Mutating a minibinder against a DUF5615 domain-containing protein

The target is a DUF5615 domain-containing protein.

Target sequence: MALAYYFDVHIPRAIKNGLLLKGIDVLTSQDDDTSLLSDFEILKRATEKNRVMVSFDDDLLSIAANLISKGDKFGGLIYAHPMRITIGKCVKDLELIALSLLPDEMKNQIIFLPLKSDV

Starting binder sequence: MSDFLEEFDFEELEEKVKKNAKEIKENGKFELKDGDISFIATLYTTSDGEKYVVVKFRNDSSKGNSKVLVLFAPINEDDGLRESFLIIRR

The two are predicted to dock like this:
Amino acid sequence: MALAYYFDVHIPRAIKNGLLLKGIDVLTSQDDDTSLLSDFEILKRATEKNRVMVSFDDDLLSIAANLISKGDKFGGLIYAHPMRITIGKCVKDLELIALSLLPDEMKNQIIFLPLKSDV
Amino acid sequence: MSDFLEEFDFEELEEKVKKNAKEIKENGKFELKDGDISFIATLYTTSDGEKYVVVKFRNDSSKGNSKVLVLFAPINEDDGLRESFLIIRR
Repeated sequence: MALAYYFDVHIPRAIKNGLLLKGIDVLTSQDDDTSLLSDFEILKRATEKNRVMVSFDDDLLSIAANLISKGDKFGGLIYAHPMRITIGKCVKDLELIALSLLPDEMKNQIIFLPLKSDV
Repeated sequence: MSDFLEEFDFEELEEKVKKNAKEIKENGKFELKDGDISFIATLYTTSDGEKYVVVKFRNDSSKGNSKVLVLFAPINEDDGLRESFLIIRR
């Protein structure tokens, strides 16, 4: 069963639409009527919905990193800097992650996009 | 987990995946367990037909501290892996 995603308000609609065409389950803050929640509250909301948070927001990245350092739990974050990824690459990488990872494997994790071969 | 990753031999992992690429390609996966360490390489095909081997490592040596390292490796239809592993961060 593929992962389900939660998008913050800043993710371009083209990425959502690309994933929906590929059969990946995406809920956005706009869909969930959570566009005014704080970054911490939206991350908590995604976890409550059993969804992996997807964000371009480096404030959300900082919050997730702090949760990990304190040992606090959350459903996981996938982060990309919007200037460092194309829409097409973002859609491809998100599909691969959704098909190949389990929710337990995303718990308390941060994945950075794009997926790259350079170590 | 962080000590495990700092001492991790990526070339050895790549060689294990290459050595077993035929089994992965034919059976869709290859599994190996060595003590508390589990190595699972699974074939996934995306909707665009691109193939990846997804390698998952788990170390169960510490109670409650199991960690999973996930590596993605694109695969051609030829003899398996032709490129270095794609590494997602932990």

All structures here are computed, and every binding outcome is inferred from them rather than measured.

The first round tries F72R in the binder's fourth strand. By the model's reckoning, the variant binds about as well as the starting design. Phe72 rests against the target's Leu96 and Leu115, whereas arginine gives up those hydrophobic contacts and brings a positive charge near the target's Lys89. That looks unfavorable, so the contacts do not readily explain the tie. The starting design remains the best so far.

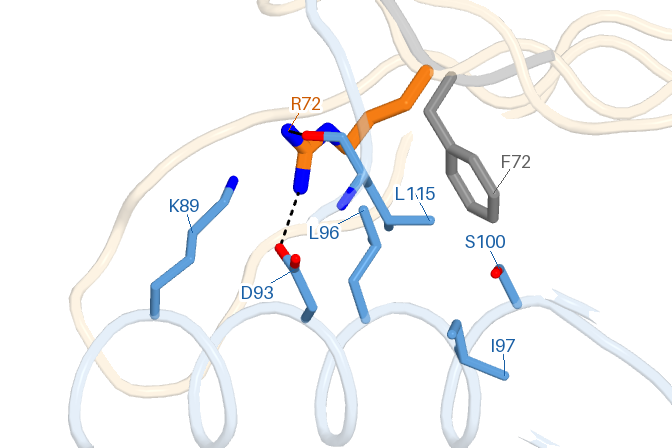
F72R, with the old side chain in gray, the new one in orange and target residues, including Lys89, Leu96 and Leu115, in blue. Throughout, dashed lines are the polar contacts of just the one model drawn; some don't hold up in repeat predictions, and the text doesn't count them.

Round 2 introduces T46N in the second strand, and predicted affinity is roughly conserved. Thr46 only grazes the target's Glu95, Leu96 and Leu99, and asparagine grazes Glu95 alone, so there may be little to lose. The pose shifts, with the binder's Ile87 replacing Ile88 against the target's Ile111. The mutation is not kept.

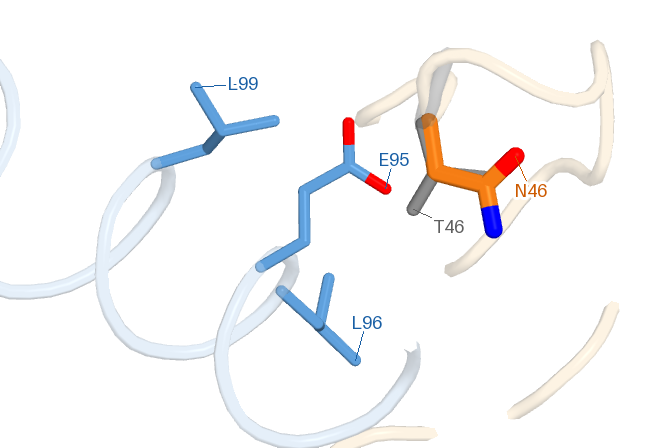
T46N beside the target's Glu95, Leu96 and Leu99.

Round 3 combines K56F, V70I, F85T and R89V. Against the starting design, the variant loses on predicted affinity. In the third strand, Lys56 forms a salt bridge with the target's Glu105 and a hydrogen bond to the backbone of Ser100. Phenylalanine can do neither, and leans on Leu101 and Glu105 instead. The binder's Ile70 keeps its contact with Leu101, while Thr85 gains the target's Leu115 and Lys116, and Val89 gains Gln109. The lost lysine is a plausible culprit, but its effect is not isolated. All four mutations are dropped.

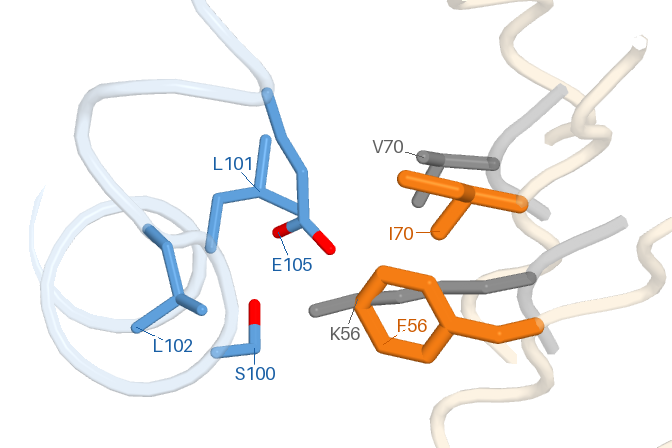
K56F and V70I with the target's Ser100, Leu101 and Glu105.

Round 4 tries F85Y in the fifth strand, which is thought to leave the binder better able to bind the target. Phe85 only brushes the target's Lys116 and Ser117. Tyrosine keeps the ring and adds a hydroxyl, and it both touches the target's terminal Val119 and hydrogen-bonds to its backbone. The binder's Phe72 also reaches the target's Leu101. The added polar anchor probably helps, and this becomes the best design so far.

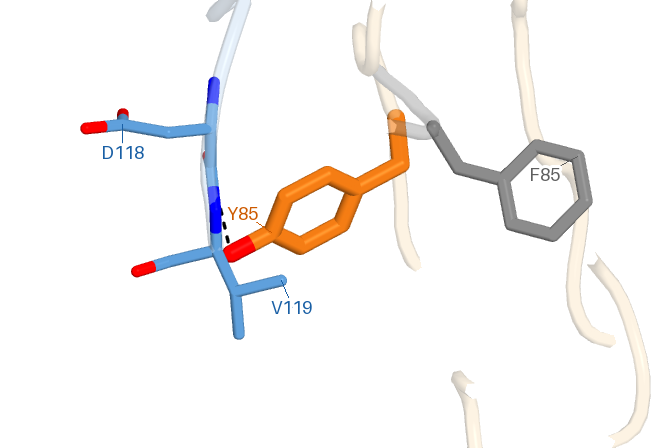
F85Y near the target's Asp118 and Val119, with the old binder laid onto the new pose.

Round 5 makes E26K in the second helix. By the model's reckoning, this is a weaker binder than the best design so far. Neither glutamate nor lysine holds a steady contact with the target, so the contacts do not explain the result. Glu26 stays.

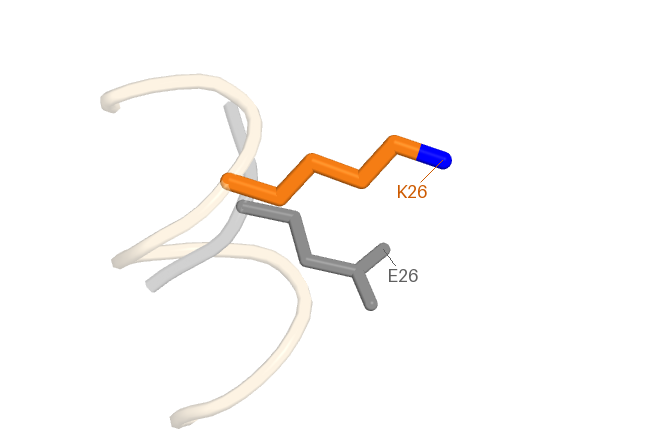
E26K, with no target residue close enough to be drawn.

Round 6 introduces T46L, and computed affinity is about the same. Thr46 now touches the target's Leu96, and the larger leucine extends along that helix to Lys92 and Glu95. Meanwhile the binder's Ser47 settles against the target's Lys22, and Asp48 loses its salt bridge to that lysine. Gains and losses may cancel, and the mutation is set aside.

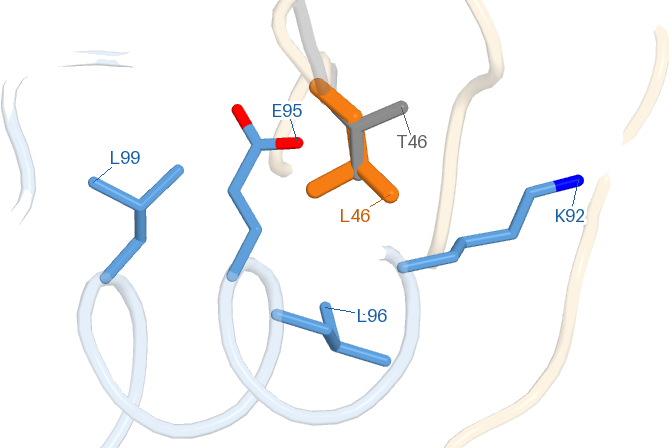
T46L with the target's Lys92, Glu95, Leu96 and Leu99.

Round 7 tries I87V in the fifth strand. Against the best design so far, it ties on predicted affinity. Ile87 has no steady target contact, while the shorter valine nestles against the target's Ile111 and Leu115. A hydrophobic residue suits these partners, but a new contact need not bring a better outcome. Ile87 is retained.

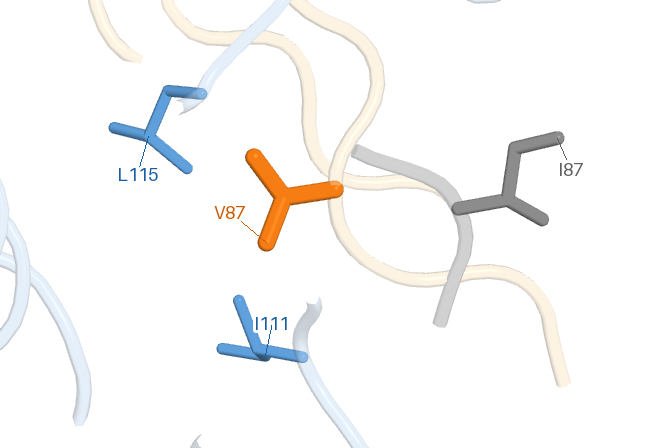
I87V beside the target's Ile111 and Leu115, with the old binder laid onto the new pose.

Round 8 tests E50F in the third strand, which is thought to leave the binder less able to bind. Glu50 forms a salt bridge with the target's Lys92. Phenylalanine still lies against that lysine, but a bulky, uncharged ring is probably a poorer partner for it. The mutation is discarded.

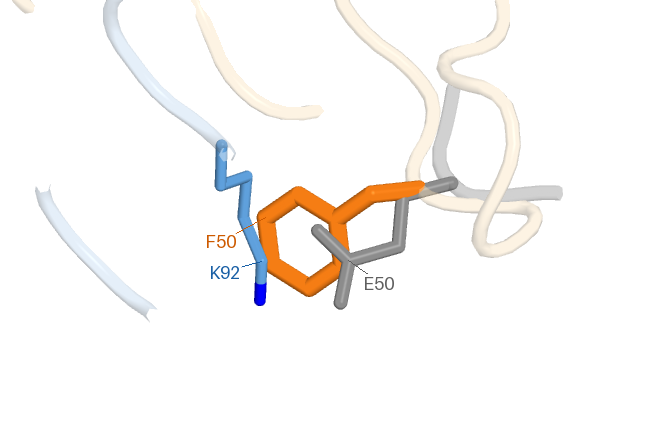
E50F next to the target's Lys92.

Round 9 combines E50D, S66E, F72M and S84A. By the model's reckoning, the variant roughly matches the best design so far. Aspartate preserves the salt bridge to the target's Lys92, and binder position 66 makes no steady contact before or after. Met72 loses phenylalanine's contacts with the target's Leu96, Leu101 and Leu115, and Ala84 loses serine's hydrogen bond to the backbone of Lys116. The binder's Tyr85 picks up the target's Ser117. Individual effects cannot be separated, and none of the mutations is kept.

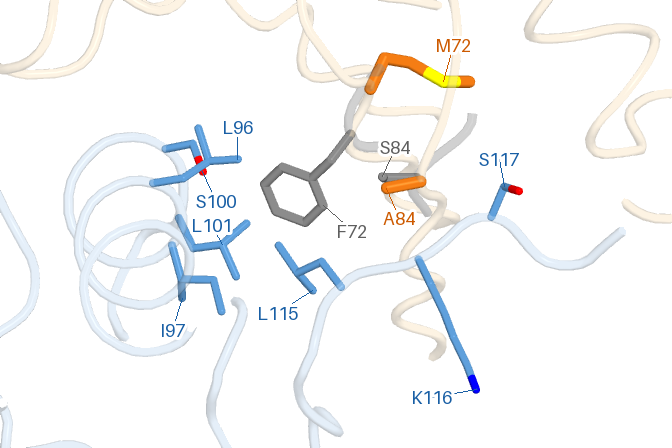
F72M and S84A with the target's Leu96, Leu101, Leu115, Lys116 and Ser117.

Round 10 introduces F72L, and predicted affinity is compromised. Phenylalanine spans the target's Leu96, Leu101 and Leu115, but leucine reaches only Leu96, which the binder's Thr46 stops touching. Thinner hydrophobic coverage may contribute, though it cannot be the whole explanation, since the Arg72 and Met72 variants lost such contacts and still tied. Phe72 stays.

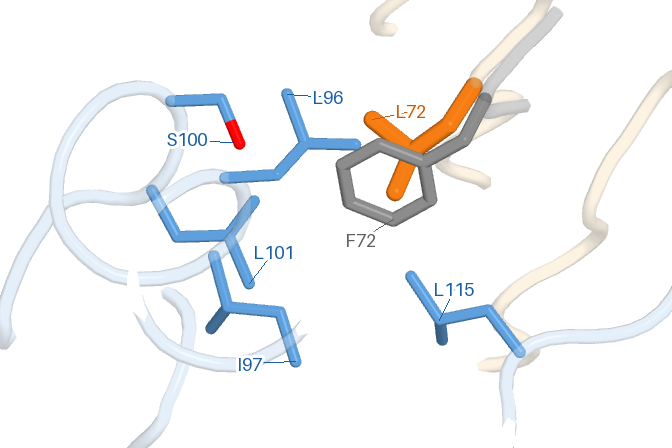
F72L among the target's Leu96, Leu101 and Leu115.

Round 11 makes F10E in the second helix. Against the best design so far, it ties on modelled affinity. Neither residue contacts the target steadily, which may be why so large a chemical change matters little. The binder's Thr46 slips off the target's Leu96, and Phe72 off Leu101, without evident cost. The mutation is not adopted.

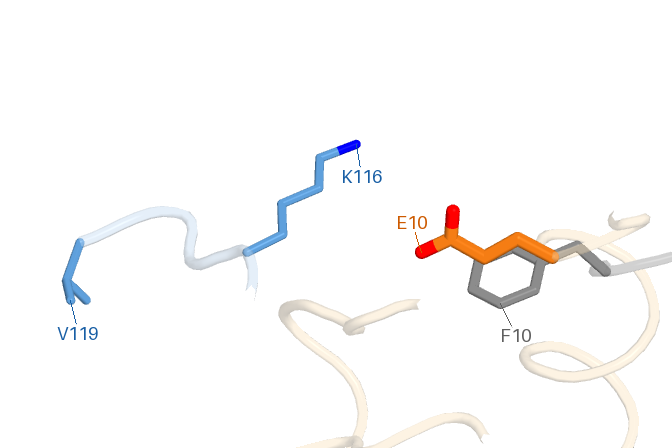
F10E with the target's Lys116 and Val119.

Round 12 tries E50R, which is thought to leave the binder less able to bind. The salt bridge with the target's Lys92 gives way to a pair of nearby positive charges, and repulsion is a likely cause of the decline. The binder's Asp48 switches from the target's Lys22 to Lys92, apparently without making up the difference. Glu50 stays.

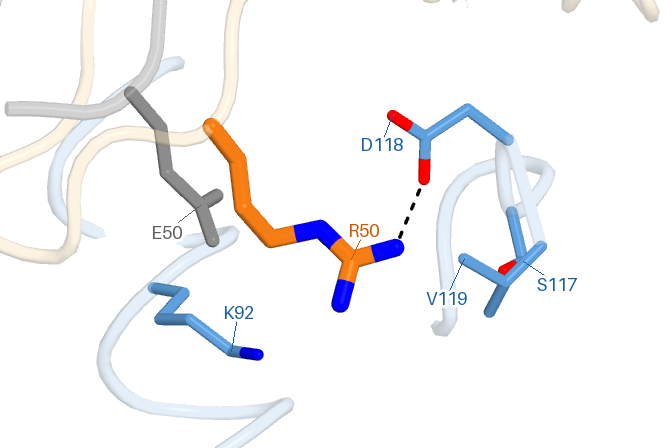
E50R with the target's Lys92 and residues Ser117 to Val119.

Round 13 combines D48W, Y85R, R89T and R90N. By the model's reckoning, this is a far weaker binder than the best design so far. In a binder loop, Trp48 trades a salt bridge with the target's Lys22 for contact with Lys92 and Glu95. In the fifth strand, Arg85 loses tyrosine's hold on the target's Val119, Thr89 lacks the earlier backbone hydrogen bond to Gln109, and Asn90 lacks arginine's bond to the backbone of Asp104. The binder's Glu50 also loses its salt bridge. These polar losses probably add up, but no single mutation can be blamed, and all are dropped.

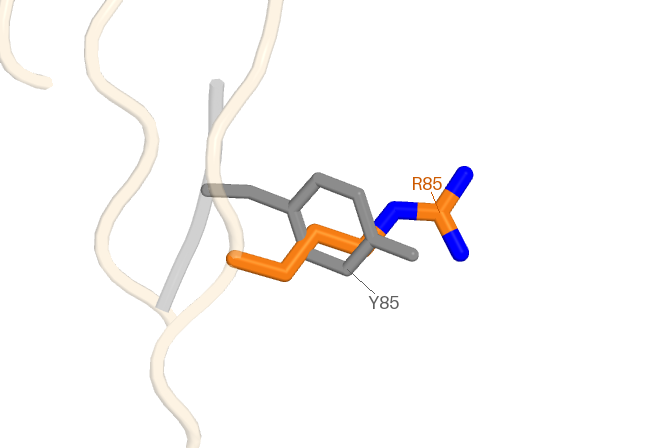
Y85R, with the old binder laid onto the new pose and no target residue close enough to be drawn.

Round 14 introduces T46L, P74K, R82D and I87V together, and predicted affinity is improved. Leu46 extends threonine's contact with the target's Leu96 to Lys92 and Glu95, and Val87 gains the target's Ile111. Binder positions 74 and 82 have no steady contact before or after. Elsewhere, the binder's Tyr85 gains a hydrogen bond to the target's Lys89, while Asp48 lets go of Lys22. T46L and I87V each tied alone, so the gain may come from their pairing or from the other mutations. All four are carried forward in the new best design so far.

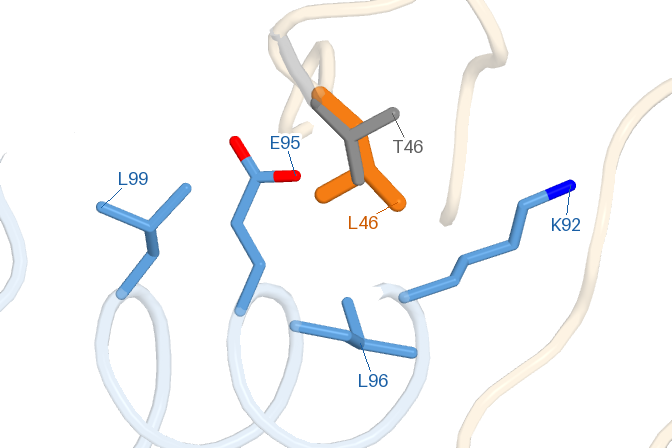
T46L alongside the target's Lys92, Glu95, Leu96 and Leu99.

Round 15 repeats F72L in this new background. Against the best design so far, it ties on predicted affinity. Phe72 now touches the target's Leu96, Ile97, Leu101 and Leu115, and leucine again keeps only Leu96. This time the binder's Ile88 and Arg90 gain contacts with the target's Glu105, which may compensate, although Val87 leaves Ile111. The cost of a mutation evidently depends on its surroundings. It is not kept.

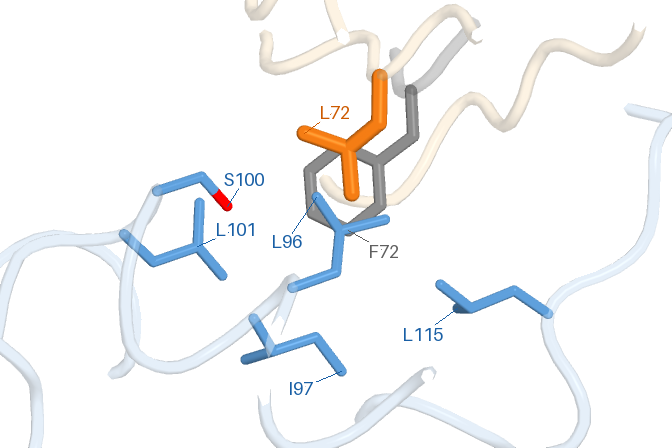
F72L with the target's Leu96, Ile97, Leu101 and Leu115.

Round 16 tests E50I, which is thought to leave the binder about as able to bind as before. Isoleucine makes no steady contact, so the salt bridge to the target's Lys92 disappears, as does the bond from the binder's Tyr85 to Lys89. The bridge thus seems dispensable here. The earlier declines may reflect the bulk of phenylalanine and the charge of arginine, or simply a different background. Glu50 is retained.

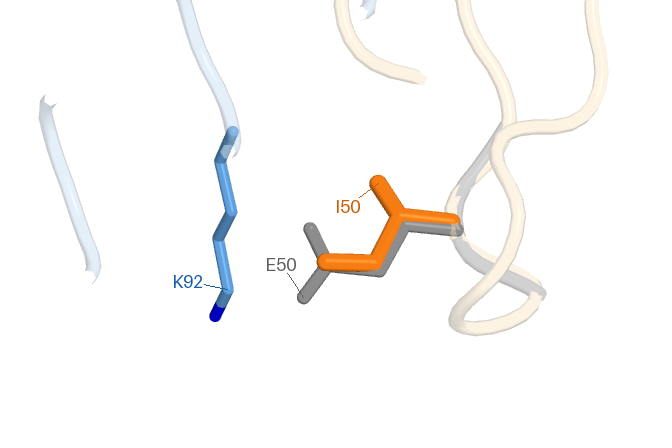
E50I near the target's Lys92.

Round 17 tries F72M alone. By the model's reckoning, the variant is a stronger binder than the best design so far. Methionine keeps phenylalanine's contacts with the target's Leu96, Ile97 and Leu101 but gives up Leu115, and the binder's Arg90 gains a hydrogen bond to the backbone of the target's Glu105. A flexible hydrophobic chain may fit this patch more comfortably than a rigid ring, though only in some settings, as it made no steady contact in round 9. F72M is carried forward.

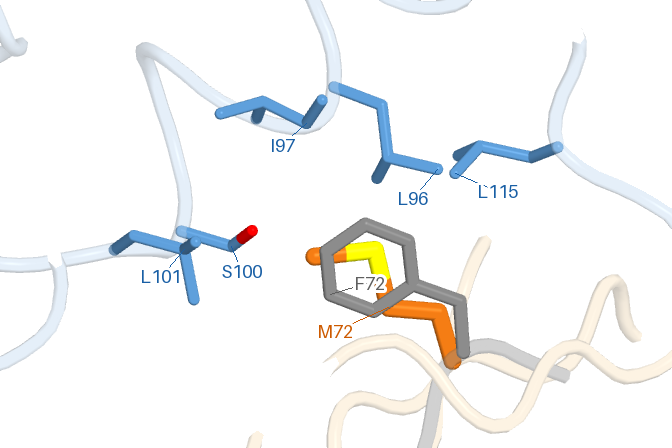
F72M among the target's Leu96, Ile97, Leu101 and Leu115.

Round 18 introduces F8N, T45I, S66E and R89A, and computed affinity is roughly conserved. Thr45 only skims the target's Leu99, and isoleucine has no steady contact. The other mutated positions do not engage the target before or after, which probably explains the tie, even though the binder's Arg90 loses its bond to the target's Glu105. None of the mutations is kept.

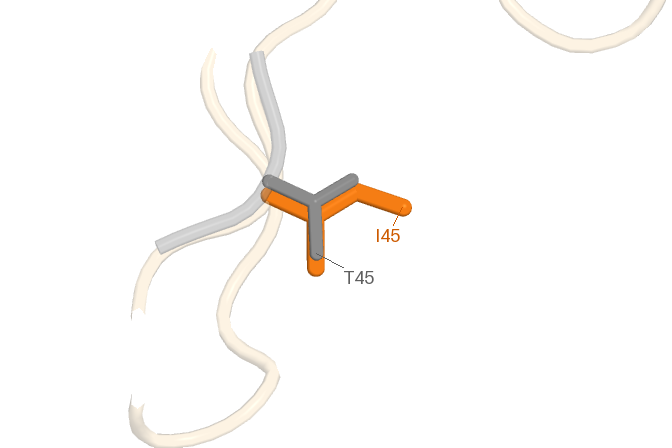
T45I, with no target residue close enough to be drawn.

Round 19 makes V87T. Against the best design so far, the variant loses heavily on predicted affinity. Valine sits against the target's Ile111 and Leu115, while threonine, similar in shape but with a hydroxyl replacing a methyl, only grazes Leu115. The binder's Met72, Ser84 and Ile88 also lose contacts with the target's Ile97, Ser117 and Gln109, respectively, despite new contacts from Arg89. Isoleucine served here without steady contact, so the likelier problem is a polar group in hydrophobic surroundings, unsettling the strand. Val87 stays.

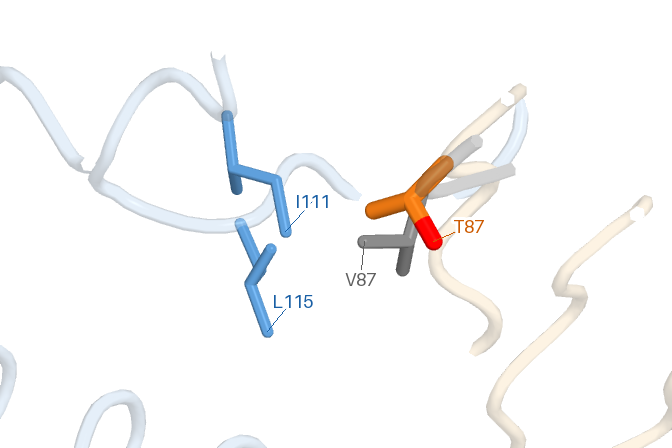
V87T beside the target's Ile111 and Leu115.

The best design overall comes from round 17 and carries T46L, F72M, P74K, R82D, F85Y and I87V. It is predicted to bind far better than the starting design, and its interface is modelled with confidence.

Final binder sequence: MSDFLEEFDFEELEEKVKKNAKEIKENGKFELKDGDISFIATLYTLSDGEKYVVVKFRNDSSKGNSKVLVLMAKINEDDGLDESYLVIRR

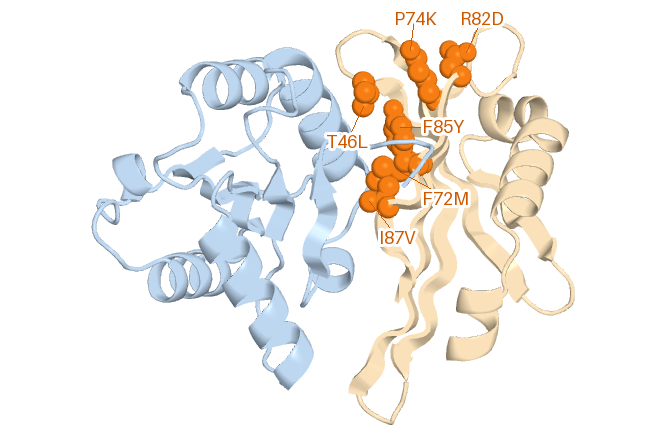
The whole final complex, with the target in pale blue, the binder in pale orange and side chains that differ from the start as orange spheres.

Against this target, the predictions favor a binder sheet that covers the surface from Leu96 to Leu101 with hydrophobic and aromatic side chains. The binder's Tyr44, Leu46, Tyr52, Val54, Val70 and Met72 do this, and methionine is the best residue tried at 72 once the round 14 mutations are present. Along the fifth strand, they favor valine or isoleucine at 87, near the target's Ile111 and Leu115, and tyrosine at 85, which in the final model hydrogen-bonds to the target's Lys89 and rests against Leu115 and Lys116. The binder's Ile88 adds contact with the target's Gln109 and Ile111.

Polar partners complete the modelled interface. The binder's Ser47 bonds to the target's Lys22 and Glu95, Lys56 to Ser100 and Glu105, Ser84 to Ser117, and Arg90 to Glu105 and Gln109, although none was mutated alone. The binder's Asp48 and Glu50 pair with the target's Lys92, where an acid is suitable but seems optional at 50. The predictions disfavor arginine or phenylalanine at binder position 50, lysine at 26 for reasons the contacts do not reveal, the removal of several polar anchors at once, and polar threonine at 87.